Varying a nanobody against UPF0102 protein LKD31_03860

A glutamate stands out from a helix of UPF0102 protein LKD31_03860, from Eubacteriales, placing a negative charge beside a patch of leucines and a neighbouring strand. This is the site that our nanobody faces.

Target sequence: MPNTGSGRLGEQLTAEYLEEKGYEIVERNFKCRFGEIDVIAQNDRYLAFVEVKTRSADGLSHPFEAITPSKRAKVIKTAQYYLINHETNLQPRFDAAAVFTENGALVKIEYLENAFY

Starting nanobody: EVQLVESGGGLVQAGGSLRLSCAASGFNVSTSLMGWYRQAPGKQRVVVASIGLNGITTYPDSVKGRFTISRDNAKNTVYLQMNSLKPEDTAVYYCAKLQIGINDEEHWGQGTQVTVSS

Modelled complex:
């Protein structure tokens, strides 16, 4: 029942941002033995696999710095697993959303298309 | 042109209430991340409430339970209801349109003074 507050809020806001940009949300919190993907969304050209990260705005590091080579590899492998089981002509794309908080209140969202390969 | 105009500030006794209004033009509050900030003399401007595109609200612990952000999409206006006010709530309060996306810009109102006397 309880969810992590800022993480779930960040995913909800990211999904709404994508819908405003014309994407359809296909899946949230997709999991398999290789890892998990926070949001999967599609439009007429792309199937976007989105990693959502939340950080304090007064912190010293940007949320995208937490997307390490190891995390990238897991997301890519998880996406490959998804694609085997879900045929599509859309071009895969790996995106990142950064959600910034200040003392627990949301203050900024940044979205980066093609954040990694 | 984006404009934000705050109103509703003033002098109030501790324990009292005020409702601030932020009339927005040049964009729709319903599709924006909106926030209320405050700045006490000699201090940094800090967020006290935010409201997201889906209407979800977030607050710092210092005002949670006392302050409520809301919006009226038909009037393109954002509100801050402040209850149980304390002298430490004394500040200039600013309405803000916050950044979503790399090329988005934040916008600020001119601010409205709230003074809470003991």
């Amino acid at each position: 029942m309880p969810n992590t507050g800022s993480g779930r809020l960040g995913e909800q806001l990211t999904a709404e941002y994508l819908e405003e940009k014309g994407y359809e949300i296909v899946e949230r919190n997709f999991k398999c033995r290789f890892g998990e993907i926070d949001v999967i969304a599609q439009n007429d050209r792309y199937l976007a696999f989105v990693e959502v990260k939340t950080r304090s705005a007064d912190g010293l590091s940007h949320p995208f710095e937490a997307i390490t080579p190891s995390k990238r590899a897991k997301v890519i492998k998880t996406a490959q697993y998804y694609l085997i089981n879900h045929e599509t002509n859309l071009q895969p794309r790996f995106d990142a959303a950064a959600v910034f908080t200040e003392n627990g209140a949301l203050v900024k969202i940044e979205y980066l298309e093609n954040a990694f390969y | 042109e984006v404009q934000l105009v705050e109103s509703g500030g003033g002098l109030v006794q501790a324990g009292g209430s005020l409702r601030l209004s932020c009339a927005a033009s040049g964009f729709n509050v319903s599709t924006s991340l909106m926030g209320w900030y405050r700045q006490a003399p000699g201090k940094q401007r800090v967020v006290v409430a935010s409201i997201g595109l889906n209407g979800i609200t977030t607050y710092p612990d210092s005002v949670k339970g006392r302050f409520t952000i809301s919006r009226d999409n038909a009037k393109n206006t954002v509100y801050l209801q402040m209850n149980s006010l304390k002298p430490e709530d004394t500040a200039v309060y600013y309405c803000a349109k916050l950044q979503i996306g790399i090329n988005d810009e934040e916008h600020w109102g001119q601010g409205t003074q709230v003074t809470v006397s003991s």

Residues are numbered sequentially along each chain, not by an antibody scheme. Every structure and outcome here comes from prediction, and none has been measured.

In the starting model, the binder's CDR2 reaches the helix, with N54 against target E16 and I56 against target L9 and Q12. Binder S50 and T58 hydrogen bond to the backbone of target L106, and CDR3 runs along the target strand from V107 to I109. Each step alters the best design so far, called the reference, and is judged against it. Changes are carried forward only when they improve on it.

We begin with L33→I in CDR1, which is predicted to be harmful. The leucine rests on target L106, whereas the isoleucine variant cannot be placed on the target with confidence. Isoleucine branches closer to the backbone and may fit less easily in this design, though without a pose that is only a guess. L33 stays.

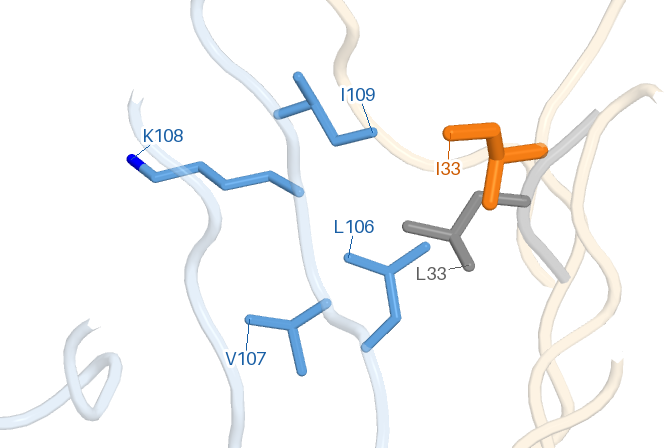
Binder L33→I near target L106, V107, K108 and I109, with the old side chain in gray, the new one in orange and target residues in blue. Each close-up shows one of several predicted models, with close polar atoms joined by dashes; only those that persist from model to model count as bonds in the text.

The next change, G52→S in CDR2, is predicted to be helpful. The glycine only grazes target L13, while the serine hydrogen bonds to target E16, and the backbone of binder L53 gains a bond to the same glutamate. A small hydroxyl is a natural partner for a carboxylate and probably helps seat the loop on the helix. S52 enters the reference.

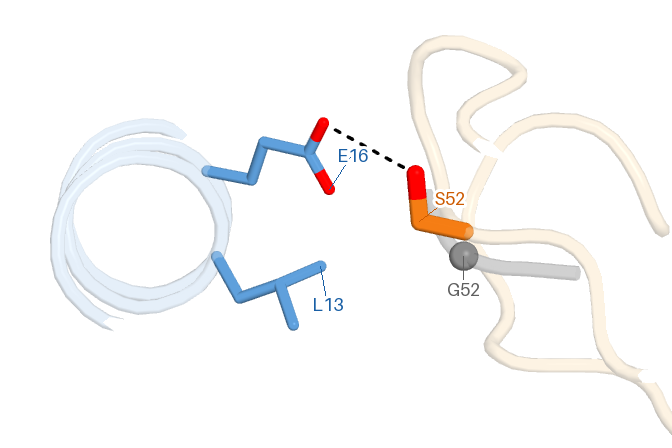
Binder G52→S beside target L13 and E16.

Further along that loop, N54→G is also predicted to help. The asparagine lies against target E16 and hydrogen bonds to it, whereas glycine holds it through the backbone alone. Binder L53 loses its bond to E16, and binder L33 picks up target K108. The contacts show no obvious net gain, so the benefit may come from glycine's freedom to adopt turns that strain other residues. G54 is carried forward.

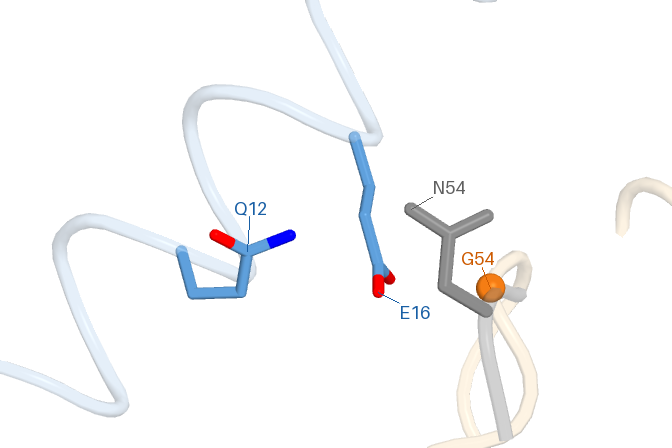
Binder N54→G with target Q12 and E16.

Now L33→I is tried with S52 and G54 in place, and it is predicted to be harmless, ranking about level with the reference. The leucine touches target L106, V107 and K108, and the isoleucine trades V107 for I109. Binder S50 also settles against target L106, and binder I100 against target Y17. Compare the first step: the same change can fare differently once its surroundings have changed. With no gain, L33 remains.

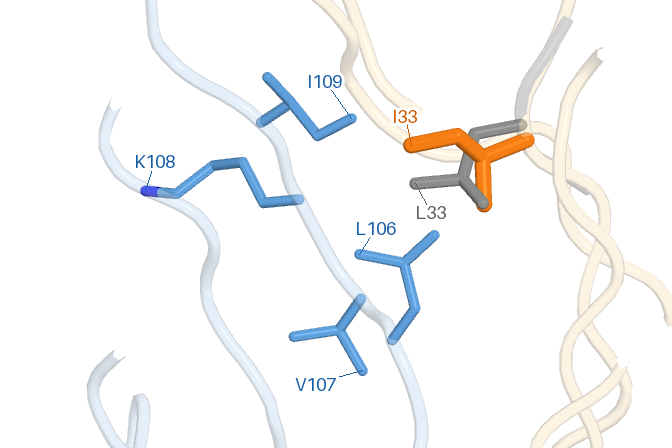
Binder L33→I beside the target strand from L106 to I109.

The following step combines G55→Y and T58→H in CDR2 with I100→F in CDR3, and the set is predicted to be harmful. The tyrosine finds no lasting partner. The phenylalanine keeps target I109 and adds L13, Y17 and E20. The histidine lies against target L9 and G104 to L106, but lacks the threonine's hydrogen bond to the L106 backbone. Binder L33 meanwhile gives up target L106 and K108 for L13. The lost bond is a plausible cause, but this step cannot separate the changes.

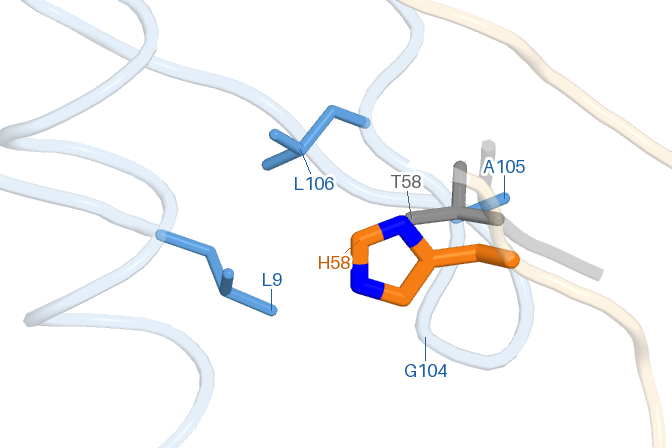
Binder T58→H among target L9, G104, A105 and L106.

Taken alone, T58→H is predicted to be very harmful. The threonine fits against target L9 and A105 while bonding to the L106 backbone, and with histidine no dependable pose emerges. A bulky ring probably cannot reproduce the geometry of that short hydroxyl side chain. The milder loss in the previous step suggests that the accompanying changes partly compensate.

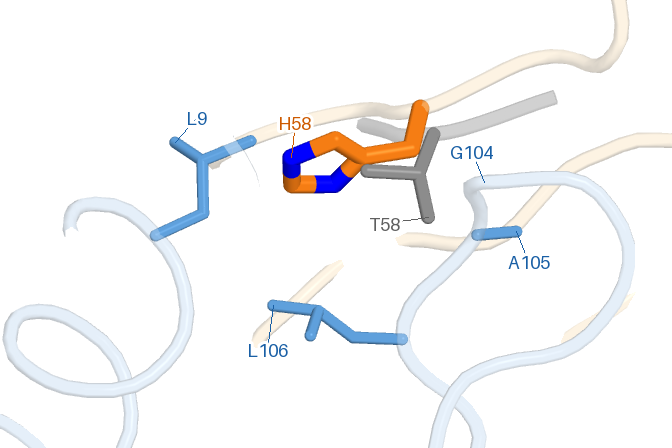
Binder T58→H as a single change, with target L9, G104, A105 and L106.

In CDR3, I102→K is predicted to be harmless, with no real shift either way. The isoleucine only brushes target Y111 and L112, and the lysine makes no consistent contact. Elsewhere, binder S50 gains target L106 and binder I100 loses target I109. Position 102 seems to lie at the rim, where a charge can stay in water. The reference is unchanged.

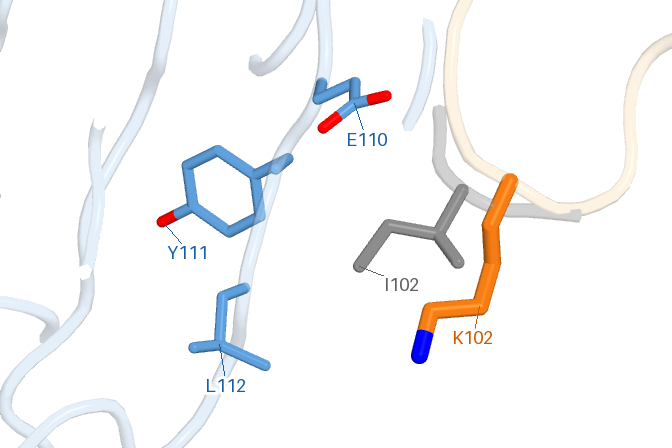
Binder I102→K near target E110, Y111 and L112.

Next come I56→L in CDR2 with L98→D and I100→L in CDR3, which together are predicted to be helpful. In the reference, binder I56 touches only target Q12, while L56 also reaches L9 and L106. Binder L100 keeps target I109 and adds Y17, and binder D98 lies on target V107 as the leucine does. Other binder residues close in too: L33 on target L13, L53 on target E16 and T58 on target L106. Better nonpolar packing across helix and strand is a reasonable explanation, although no single change can take the credit. All three join the reference.

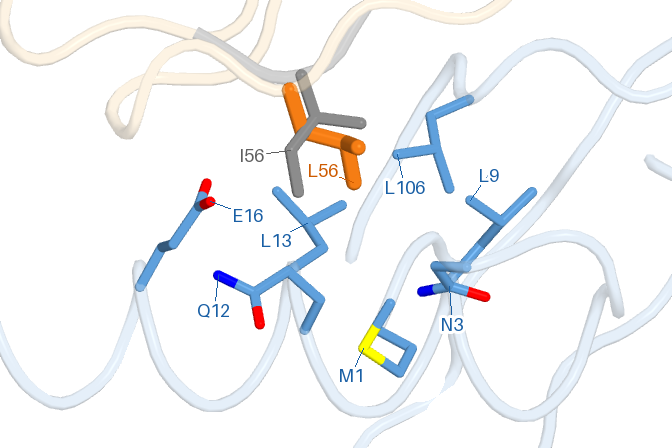
Binder I56→L with nearby target residues including L9, Q12 and L106.

For L53→D in CDR2, the predicted effect is very harmful. The leucine lies across target E16 and E20, and the aspartate variant has no reliable placement. The change removes nonpolar surface and puts a negative charge beside these glutamates, so repulsion is a likely contributor.

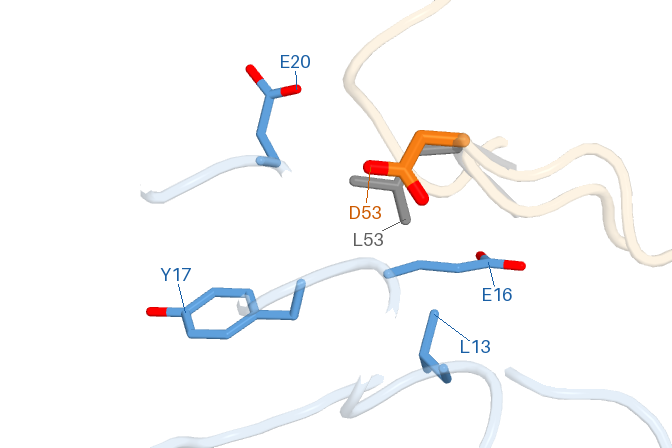
Binder L53→D laid onto the earlier design's pose, with target L13, E16, Y17 and E20.

Back in CDR1, L33→W is predicted to do great harm. The leucine now sits between target L13 on the helix and V107 and K108 on the strand. With tryptophan, the model cannot settle on a complex. Both side chains are hydrophobic, but the double ring is probably too large for this space.

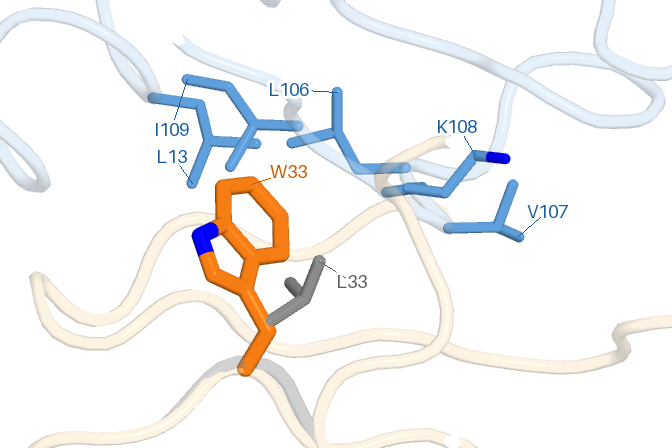
Binder L33→W overlaid on the earlier design's pose, near target L13 and L106 to I109.

Making S52→N, G55→L and D98→A together is predicted to be strongly harmful. In the reference, the serine bonds to target E16, the glycine skims that same residue, and the aspartate rests on target V107. The variant yields no trustworthy pose. Larger CDR2 side chains may crowd the glutamate, but the CDR3 change could matter as well.

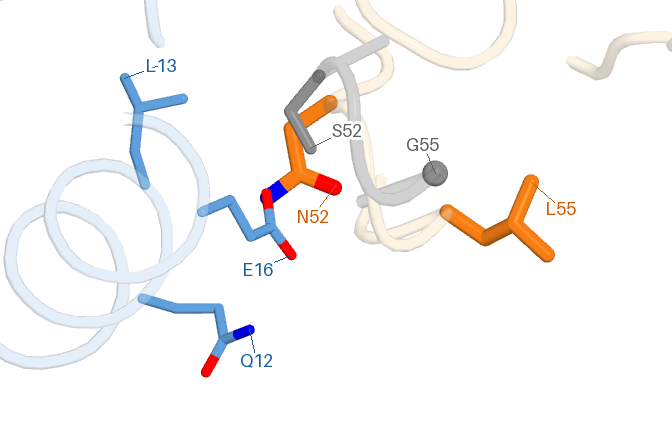
Binder S52→N and G55→L near target Q12, L13 and E16.

The CDR2 change L56→Y is predicted to be harmful. The leucine nestles among target L9, Q12 and L106, whereas the tyrosine leaves them and makes only glancing contact with E16. Binder S50 gains packing on target L106 and binder L53 a backbone bond to target E16, but these apparently do not replace what is lost. The spot seems to suit leucine's shape better than a long, rigid ring.

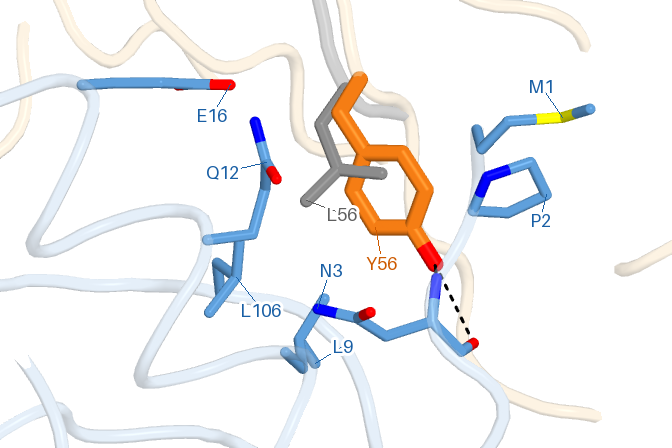
Binder L56→Y with surrounding target residues including L9, Q12, E16 and L106.

In the same loop, G54→D is predicted to be very harmful. The glycine's backbone bonds to target E16, while the aspartate variant cannot be positioned with any certainty. Repulsion between carboxylates is one likely cost, and the loss of glycine's flexibility may be another.

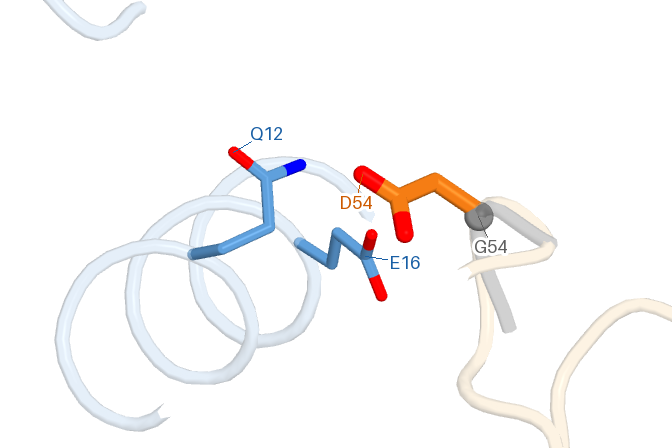
Binder G54→D laid onto the earlier design's pose, beside target Q12 and E16.

With L33→V in CDR1, the prediction is again of severe harm. Where leucine contacts target L13, V107 and K108, valine hardly reaches L13, and binder Q99 also loses its hold on target K108. Valine is only one carbon smaller, yet it appears too short to span helix and strand. Together with the tryptophan result, this suggests a narrow range of acceptable sizes.

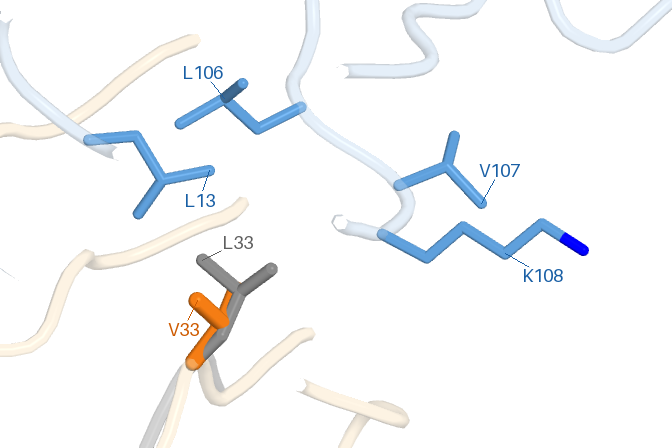
Binder L33→V with target L13, L106, V107 and K108.

A step across the three loops, L33→Y, S52→Y and L100→E, is predicted to be highly harmful. No credible pose remains, and each change offers a possible reason. One tyrosine may overfill the space by target L13, and the other replaces the compact serine that bonds to target E16. The glutamate brings a charge to where leucine lies on target Y17 and I109. Their shares of the loss cannot be separated.

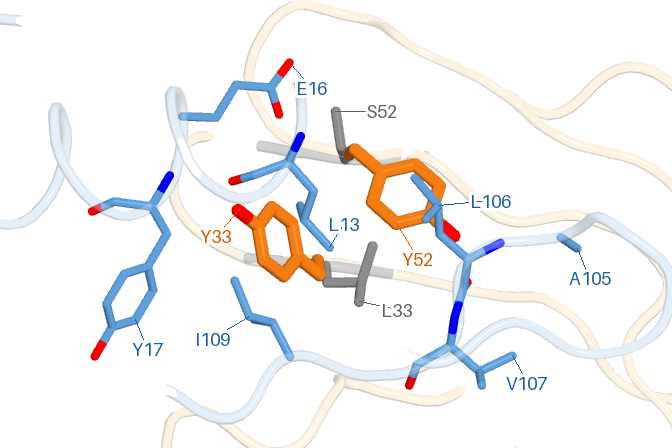
Binder L33→Y and S52→Y overlaid on the earlier design's pose, with target residues including L13, E16, L106 and V107.

The CDR3 change Q99→K is predicted to be harmless, about equal to the reference. Glutamine and lysine both lie against target K108. One might expect the lysines to repel, but long, flexible side chains can touch along their stems while their tips point apart, which may be what happens here. Q99 is retained.

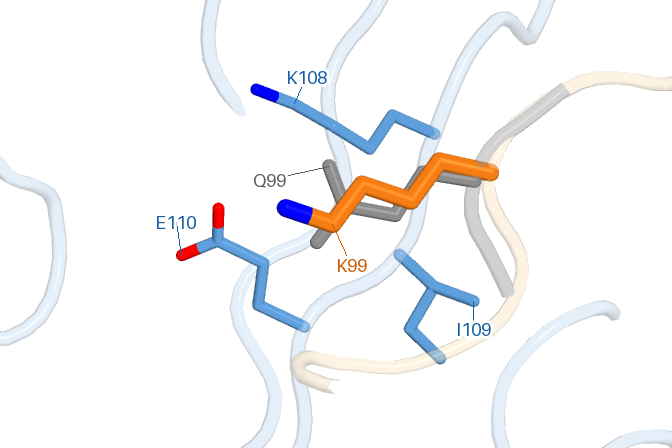
Binder Q99→K beside target K108, I109 and E110.

Returning to CDR2, G54→L is predicted to be very harmful. The leucine keeps the backbone bond to target E16 and adds packing against it, and binder L53 gains a backbone bond there too. These contacts do not explain the loss. Strain in a turn that prefers glycine could, and would also fit the asparagine and aspartate results.

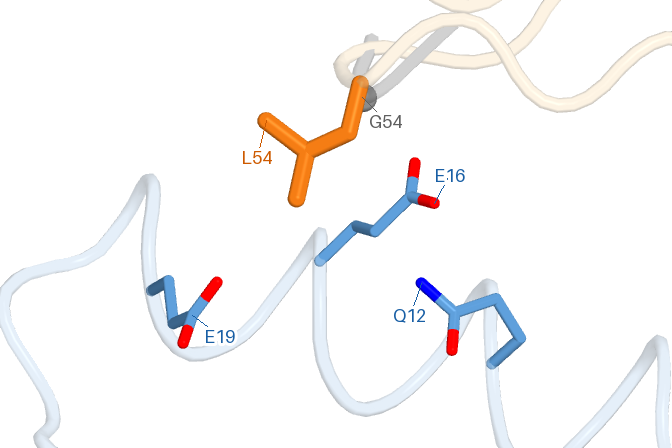
Binder G54→L near target Q12, E16 and E19.

Combining L53→H, G54→R and D98→M is predicted to be strongly harmful. The histidine keeps target E16 but loses E20. The arginine lies against target E16 and forms a salt bridge with E19, but lacks the glycine's backbone bond. The methionine stays on target V107, while binder I102 loses target E110. The new charge pair does not rescue the set. Replacing G54 is a natural suspect, though it is not isolated here.

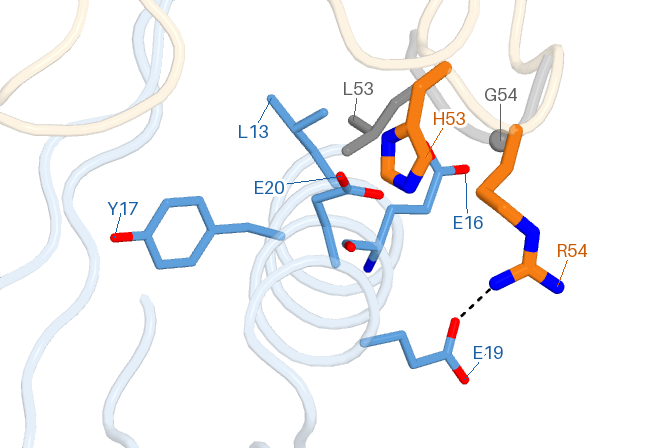
Binder L53→H and G54→R facing target L13, E16, Y17, E19 and E20.

In CDR3, Q99→D is predicted to do great harm. The glutamine lies along target K108, but the aspartate holds no stable contact, despite a charge that should attract lysine. Binder L33 loses target L13 and binder I102 loses target E110, although binder L53 gains a backbone bond to target E16. Since lysine is tolerated here, reach may matter more than opposite charge, and nearby target E110 may also repel an acid.

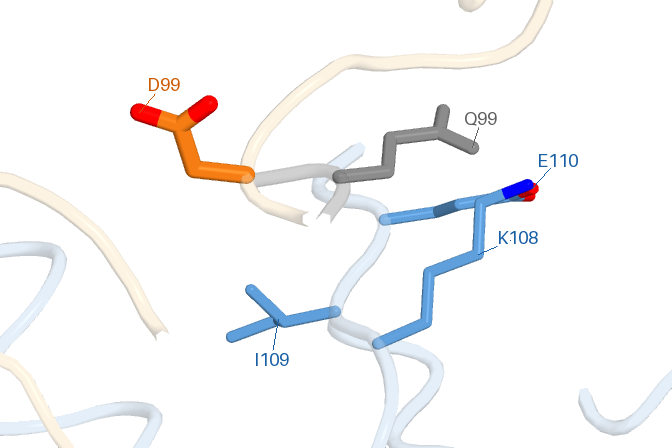
Binder Q99→D beside target K108, I109 and E110.

The best design overall carries G52→S, N54→G, I56→L, L98→D and I100→L. It is predicted to be far better than the start, and its interface is modelled with confidence.

Final nanobody: EVQLVESGGGLVQAGGSLRLSCAASGFNVSTSLMGWYRQAPGKQRVVVASISLGGLTTYPDSVKGRFTISRDNAKNTVYLQMNSLKPEDTAVYYCAKDQLGINDEEHWGQGTQVTVSS

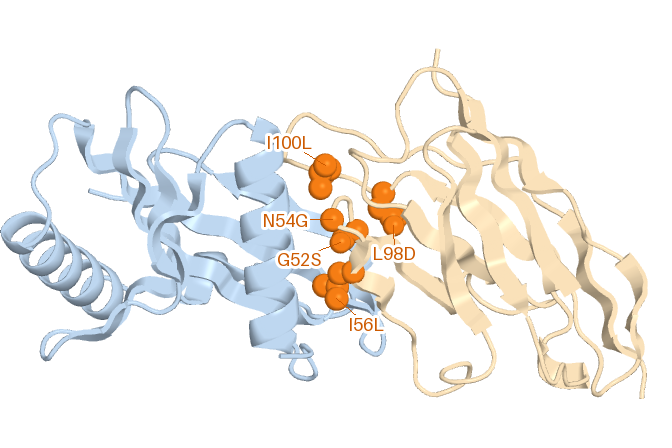
The whole final complex, with the target in pale blue, the binder in pale orange and the side chains that differ from the start as orange spheres.

The predictions favor a binder that meets target E16 with small residues: serine at 52 for a side-chain hydrogen bond, and glycine at 54 for a backbone one. Around them they favor medium-sized aliphatic side chains, with binder L33 between target L13 and the strand, L53 over target E16 and E20, L56 against target L9, Q12 and L106, and L100 against target Y17 and I109. The gain from L56, D98 and L100 is established only for the group.

Along the strand, the favored design keeps binder S50 and T58 bonded to the backbone of target L106, binder G101 paired with the backbone of target I109, and a long side chain, glutamine or lysine, at binder position 99 beside target K108. Framework residues V47 and P60 add contacts but are untested, while binder position 102 tolerates lysine in the design where it is tried. The predictions argue against aspartate at binder positions 53, 54 and 99, tryptophan or valine at 33, tyrosine at 56 and histidine at 58. At 54 they prefer glycine to every side chain tried, even one that adds contacts.